# Side-chain edits in a minibinder against a ketosteroid isomerase-like protein

A loop phenylalanine is the one aromatic residue at this site on a ketosteroid isomerase-like protein from Actinomycetes. The site also takes in a helix bearing methionines, leucines and charged residues, stretches of strand, and a proline- and leucine-rich segment near the C-terminus. A 72-residue minibinder lays two helices across this surface. Every structure and outcome here is a computational prediction, and none comes from an assay.

Target sequence: MSITDNFERELADLKALHNGWVVANETADVDWLRAHVHPDFVMWNTVGADFYGQSEIILLWLRLREMMAQAGSPRAVSEAWGDDYLISGDLAVVHCHALLKVDFGDGAGAEAGGDLDRKFRCTEVYRRDDGEWKMIHYHGSPHLPGLLGGR

Starting binder sequence: RTPEKQARMKRRIQAQLKTYFKKKRALERRYDRLVASGKATPSSDYEYELEKNALNNDTMAVGLAILEEERQ

Each step is compared with the baseline, the best design up to that point.

## Step 1: Phenylalanine in place of Glu68

Glu68, on the binder's second helix, forms a salt bridge with target Arg63. Phenylalanine in its place is predicted to be neutral, and the baseline stays. The ring lies against target Leu59, Leu60 and Arg63, so the new nonpolar contact may roughly repay the lost charge pair.

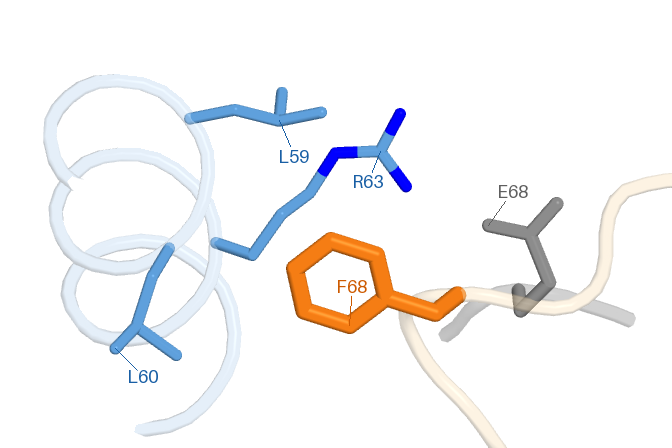
Phenylalanine (orange) in place of binder Glu68 (gray), with target Leu59, Leu60 and Arg63 in blue. The close-ups each come from a single predicted structure, whose polar contacts are dashed; only those that persist from model to model count as bonds in the text.

## Step 2: Tyrosine in place of Phe21, tryptophan in place of Glu68

Phe21, on the binder's first helix, rests on target Phe104 and the stretch from Gly113 to Asp115, while binder Glu68 pairs with target Arg63. Together the edits are predicted to be strongly deleterious. The variant has no reliable placement on the target, and this step alone cannot separate the two effects.

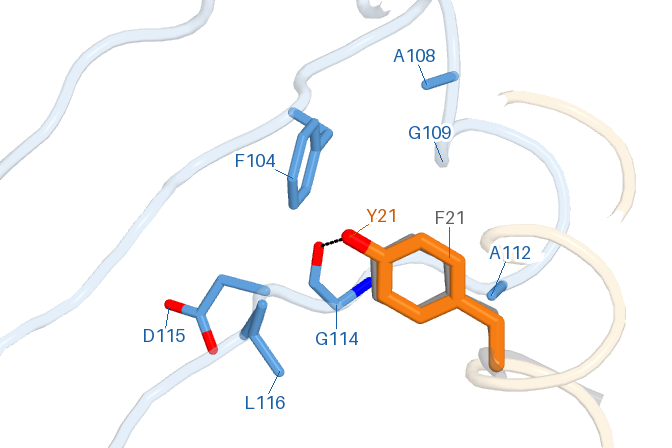
Tyrosine in place of binder Phe21, with target residues including Phe104, Gly114, Asp115 and Leu116.

## Step 3: Tyrosine in place of Phe21

Alone, this edit adds just a hydroxyl to the ring that sits on target Phe104 and Gly113 to Asp115. It is predicted to be deleterious. The tyrosine keeps target Phe104 and reaches Asp106, but leaves Gly113, Gly114 and Asp115. A hydroxyl is costly to bury without a partner, which may be why the ring shifts.

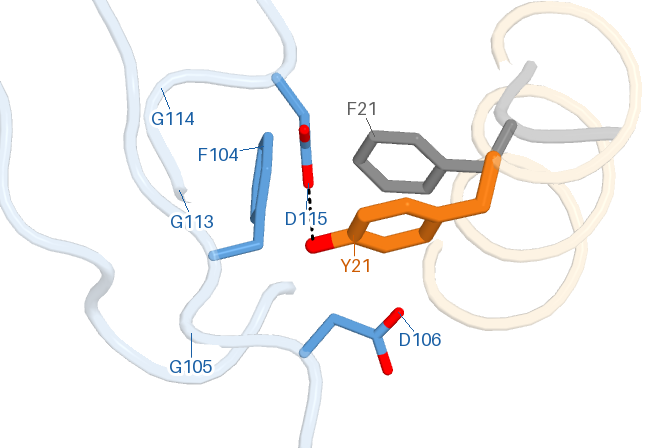
Tyrosine in place of binder Phe21, with target Phe104 to Asp106 and Gly113 to Asp115.

## Step 4: Tryptophan in place of Glu68

Here the only change is to the binder glutamate that pairs with target Arg63. The edit is predicted to be strongly deleterious, and no dependable complex emerges. Since phenylalanine is tolerated here, the lost salt bridge is an unlikely explanation by itself; the larger indole may simply not fit.

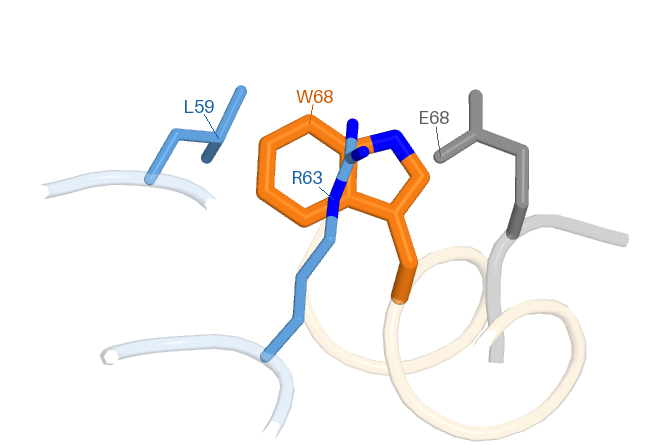
Tryptophan in place of binder Glu68, superposed on the baseline pose beside target Leu59 and Arg63.

## Step 5: Histidine in place of Glu49, aspartate in place of Asn57

On the binder's second helix, Glu49 lies against target Pro145 and Asn57 against target Val47. The pair of edits is predicted to be deleterious. The binder's position is too uncertain to read contacts from, so neither edit can be singled out.

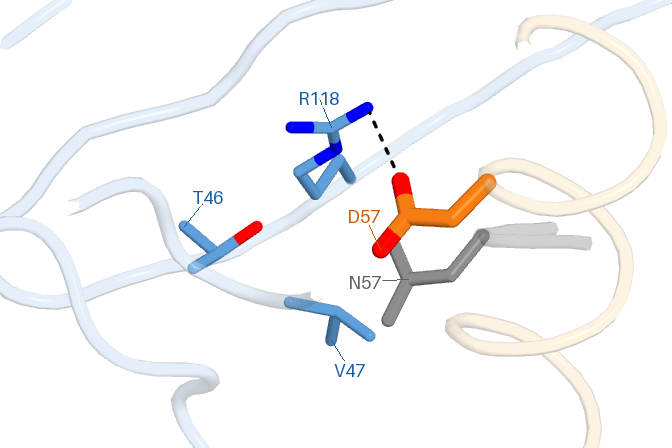
Aspartate in place of binder Asn57, with target Thr46, Val47 and Arg118.

## Step 6: Threonine in place of Lys24, tyrosine in place of Arg71

Binder Lys24 makes a salt bridge with target Asp115 and hydrogen-bonds to its backbone, while binder Arg71 sits near the like charge of target Arg63. The combination is predicted to be neutral, leaving the starting design as the baseline. Thr24 holds no lasting contact, whereas Tyr71 leans on target Arg63 and hydrogen-bonds to Glu66. A loss at one position may cancel a gain at the other.

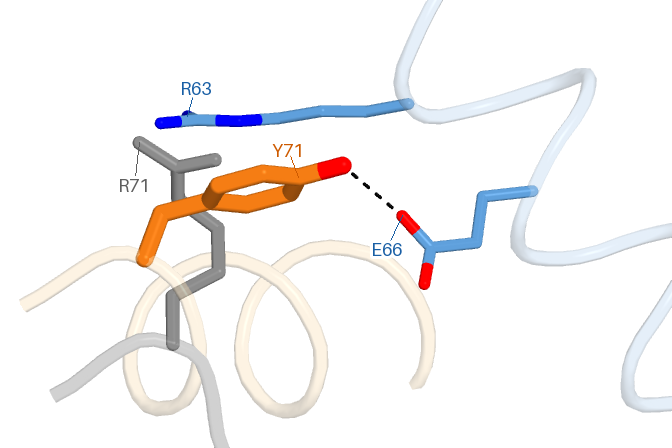
Tyrosine in place of binder Arg71, with target Arg63 and Glu66.

## Step 7: Alanine in place of Leu50

Binder Leu50 meets Leu144 in the target's C-terminal loop. Trimming it to alanine is predicted to be beneficial, and Ala50 joins the baseline. The methyl group only grazes Leu144, but binder Tyr46 now reaches that residue. Binder Asn56 also settles against target Leu116, and binder Arg25 hydrogen-bonds to the backbone of target Gly113. Less bulk here may let the helices seat better.

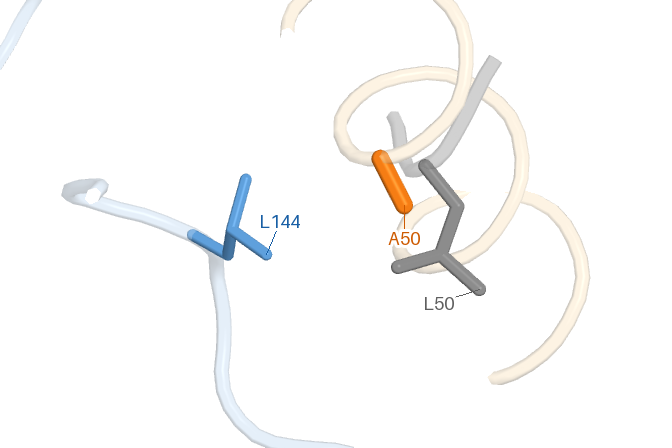
Alanine in place of binder Leu50, with target Leu144.

## Step 8: Histidine in place of Glu49

The binder glutamate beside target Pro145 now changes on its own. Histidine is predicted to be strongly deleterious, with no trustworthy pose to inspect. The ring may fit poorly where a flexible chain lies along the proline, or the negative charge may matter. Either would agree with step 5.

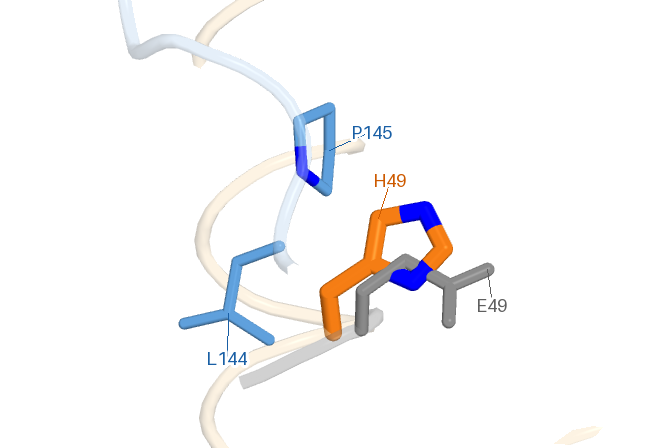
Histidine in place of binder Glu49, superposed on the baseline pose beside target Leu144 and Pro145.

## Step 9: Leucine in place of Ile13

Ile13, on the binder's first helix, sits against Gln70 and Ala71 of the target helix. Its isomer leucine is predicted to be strongly deleterious. The binder adopts a different pose, in which Leu13 has no consistent partner. Because the volume is unchanged, the fit probably depends on where the side chain branches.

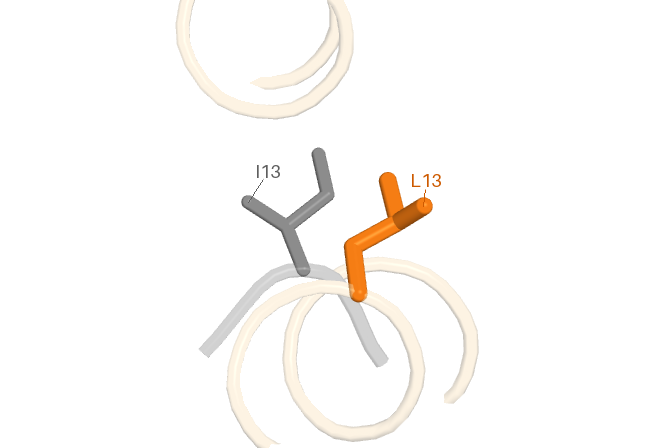
Leucine in place of binder Ile13, with the baseline binder superposed on the variant's pose.

## Step 10: Isoleucine in place of Gly63

Gly63, on the binder's second helix, just brushes target Met67. Isoleucine here is predicted to be strongly deleterious, and the binder finds no well-defined placement. Its helix plausibly passes too close to the target to admit a bulky, branched side chain.

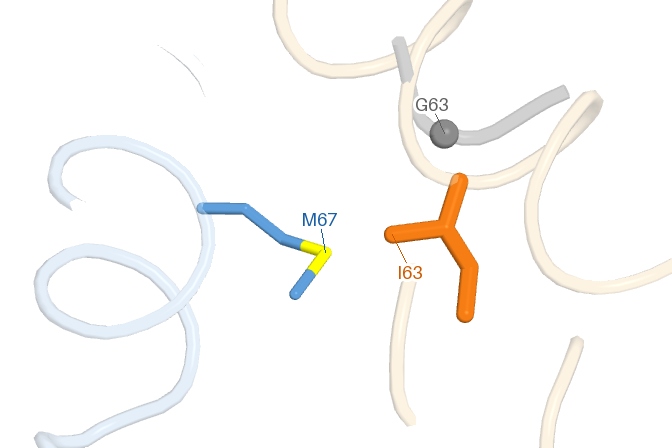
Isoleucine in place of binder Gly63, with target Met67.

## Step 11: Leucine in place of Arg1, asparagine in place of Gln14

The binder's N-terminal Arg1 forms a salt bridge with target Glu66, and binder Gln14 hydrogen-bonds to the backbone of target Gln70. These edits are predicted to be strongly deleterious together. The pose changes, leaving Leu1 without a stable contact and Asn14 bonded to target Ser55. The shorter amide may fail to reach Gln70, though neither edit is tested alone.

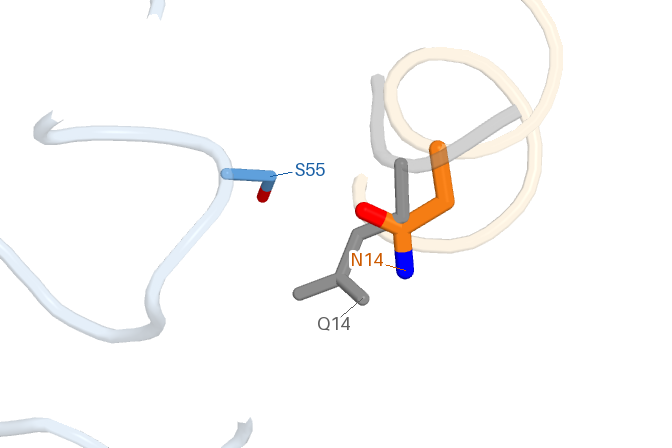
Asparagine in place of binder Gln14 beside target Ser55, with the baseline binder superposed on the variant's pose.

## Step 12: Tyrosine in place of Lys22

Lys22, on the binder's first helix, makes only glancing contact with target Glu111. Tyrosine is predicted to be strongly deleterious and yields no reliable pose. So slight a contact does not explain the result, although longer-range attraction to the glutamate might contribute.

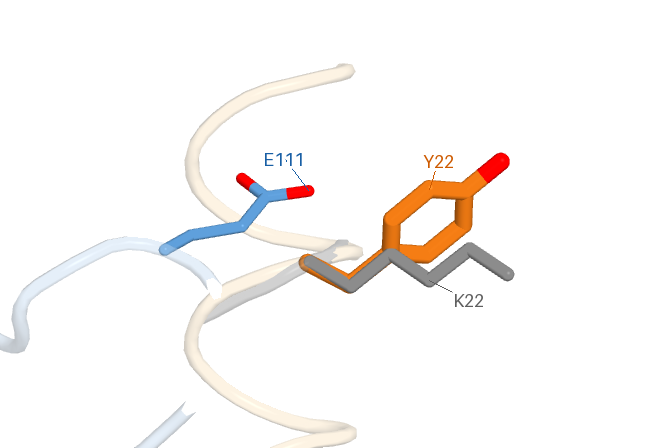
Tyrosine in place of binder Lys22, superposed on the baseline pose beside target Glu111.

## Step 13: Phenylalanine in place of Leu17

Leu17, on the binder's first helix, touches target Ala71 and Phe104. Phenylalanine is predicted to be beneficial and is carried forward with Ala50. The ring keeps both partners and adds target Met68 and Leu116, suggesting that it better fills the nonpolar space between helix and loop. Binder Lys24 regains its salt bridge with target Asp115, while binder Arg25 loses its bond to target Gly113 and binder Arg71 its packing against target Arg63.

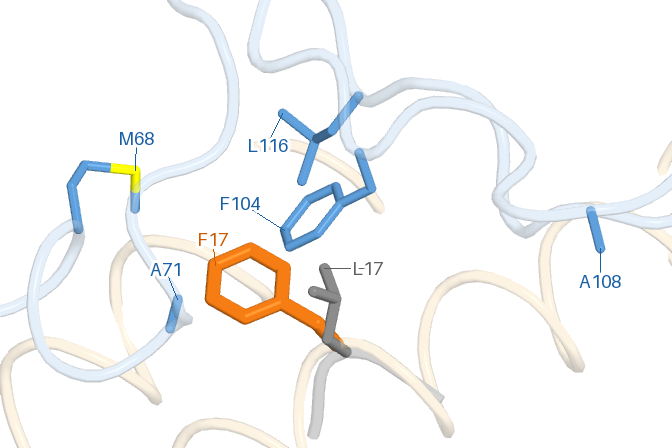
Phenylalanine in place of binder Leu17, with target Met68, Ala71, Phe104, Ala108 and Leu116.

## Step 14: Methionine in place of Arg1, valine in place of Leu67

Binder Arg1 pairs with target Glu66, and binder Leu67 lies across target Arg63 and Glu66. The two edits are predicted to be beneficial together, and both enter the baseline. Met1 hardly reaches Glu66, while Val67 keeps the leucine's partners and adds target Met67.

Elsewhere, binder Met9 meets target Glu66, binder Asn53 meets target Leu144, and binder Asn57 trades target Val47 for a hydrogen bond to Thr46. Binder Phe17 loses target Leu116. The smaller valine may let the helices nest more closely, but the credit cannot be divided between the edits.

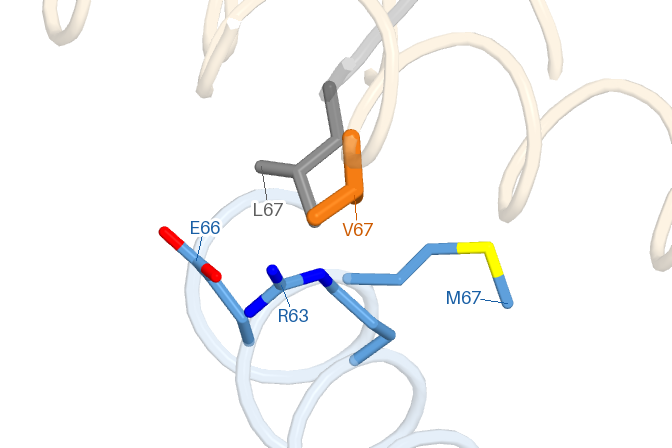
Valine in place of binder Leu67, with target Arg63, Glu66 and Met67.

## Step 15: Leucine in place of Ala50, alanine in place of Gly63

Binder Ala50 and Gly63 only skim target Leu144 and Met67, respectively. Enlarging both is predicted to be neutral, so neither edit is kept. Each new side chain makes fuller contact with its partner, but binder Tyr46 loses target Leu144, binder Ala61 loses target Val47, and binder Phe17 moves from target Met68 to Met67. The gains and losses may balance.

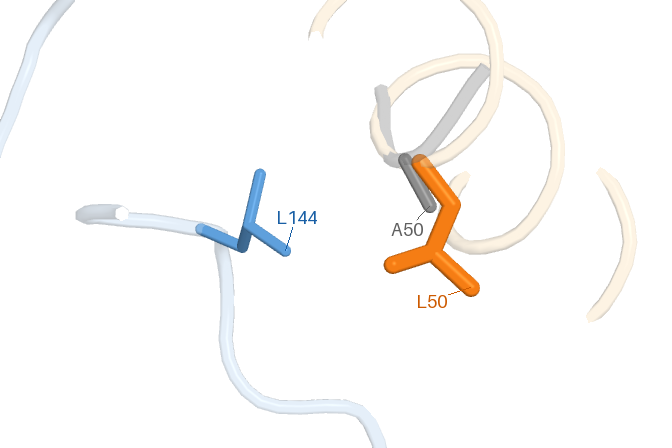
Leucine in place of binder Ala50, with target Leu144.

## Step 16: Methionine in place of both Ala50 and Asn53

Binder Ala50 lightly touches target Leu144, and binder Asn53 lies against target Pro142 and Leu144. The two methionines are predicted to be deleterious and are not kept. They reach no new partners, while binder Asn57 loses its bond to target Thr46, binder Met60 leaves target Arg118, and binder Phe17 again swaps target Met68 for Met67. The added length may unsettle the interface without offering anything in return.

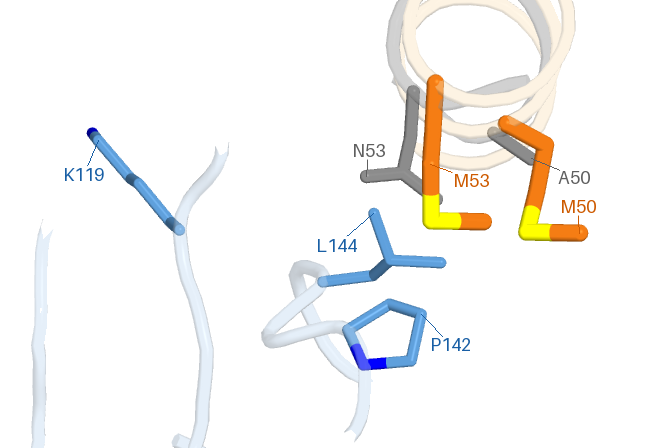
Methionines in place of binder Asn53 and Ala50, with target Lys119, Pro142 and Leu144.

## The design with Met1, Phe17, Ala50 and Val67

The best of the series is the design from step 14, which is predicted to be far better than the start. It carries methionine in place of Arg1, phenylalanine in place of Leu17, alanine in place of Leu50 and valine in place of Leu67.

Final binder sequence: MTPEKQARMKRRIQAQFKTYFKKKRALERRYDRLVASGKATPSSDYEYEAEKNALNNDTMAVGLAIVEEERQ

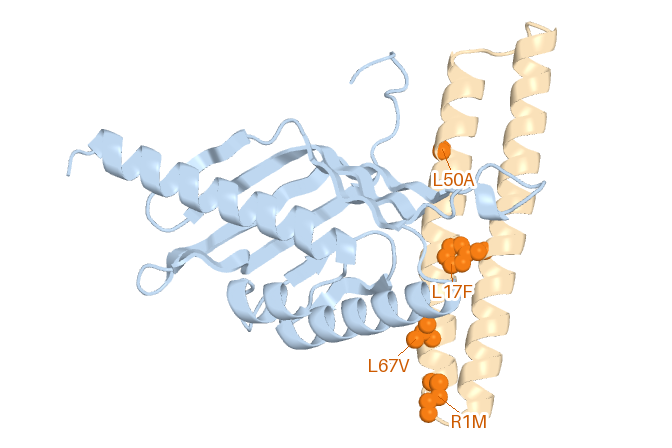
The final complex, with the target pale blue, the binder pale orange and side chains that differ from the start as orange spheres.

## What this target wants from a binder

On the binder's first helix, the predictions favor phenylalanines at 17 and 21 against target Phe104, and isoleucine at 13 against the target helix. Binder Gln14 and Lys24 supply polar links to target Gln70 and Asp115, though neither is tested alone.

On the second helix, binder Met60 and Leu64, which are never varied, cover the nonpolar surface around target Met67. The predictions favor compact residues nearby: glycine or perhaps alanine at binder position 63, and valine at 67, at least alongside Met1. Toward the target's C-terminal loop they favor alanine at 50, with binder Tyr46, Glu49 and Asn53 making the contacts. At binder position 68, either glutamate or phenylalanine suits target Arg63.

The predictions disfavor leucine at binder position 13, tyrosine at 21 or 22, histidine at 49, isoleucine at 63, tryptophan at 68 and paired methionines at 50 and 53. Among the positions tried, added bulk is predicted to pay only at 17, where nonpolar space beside target Phe104 appears ready to take it.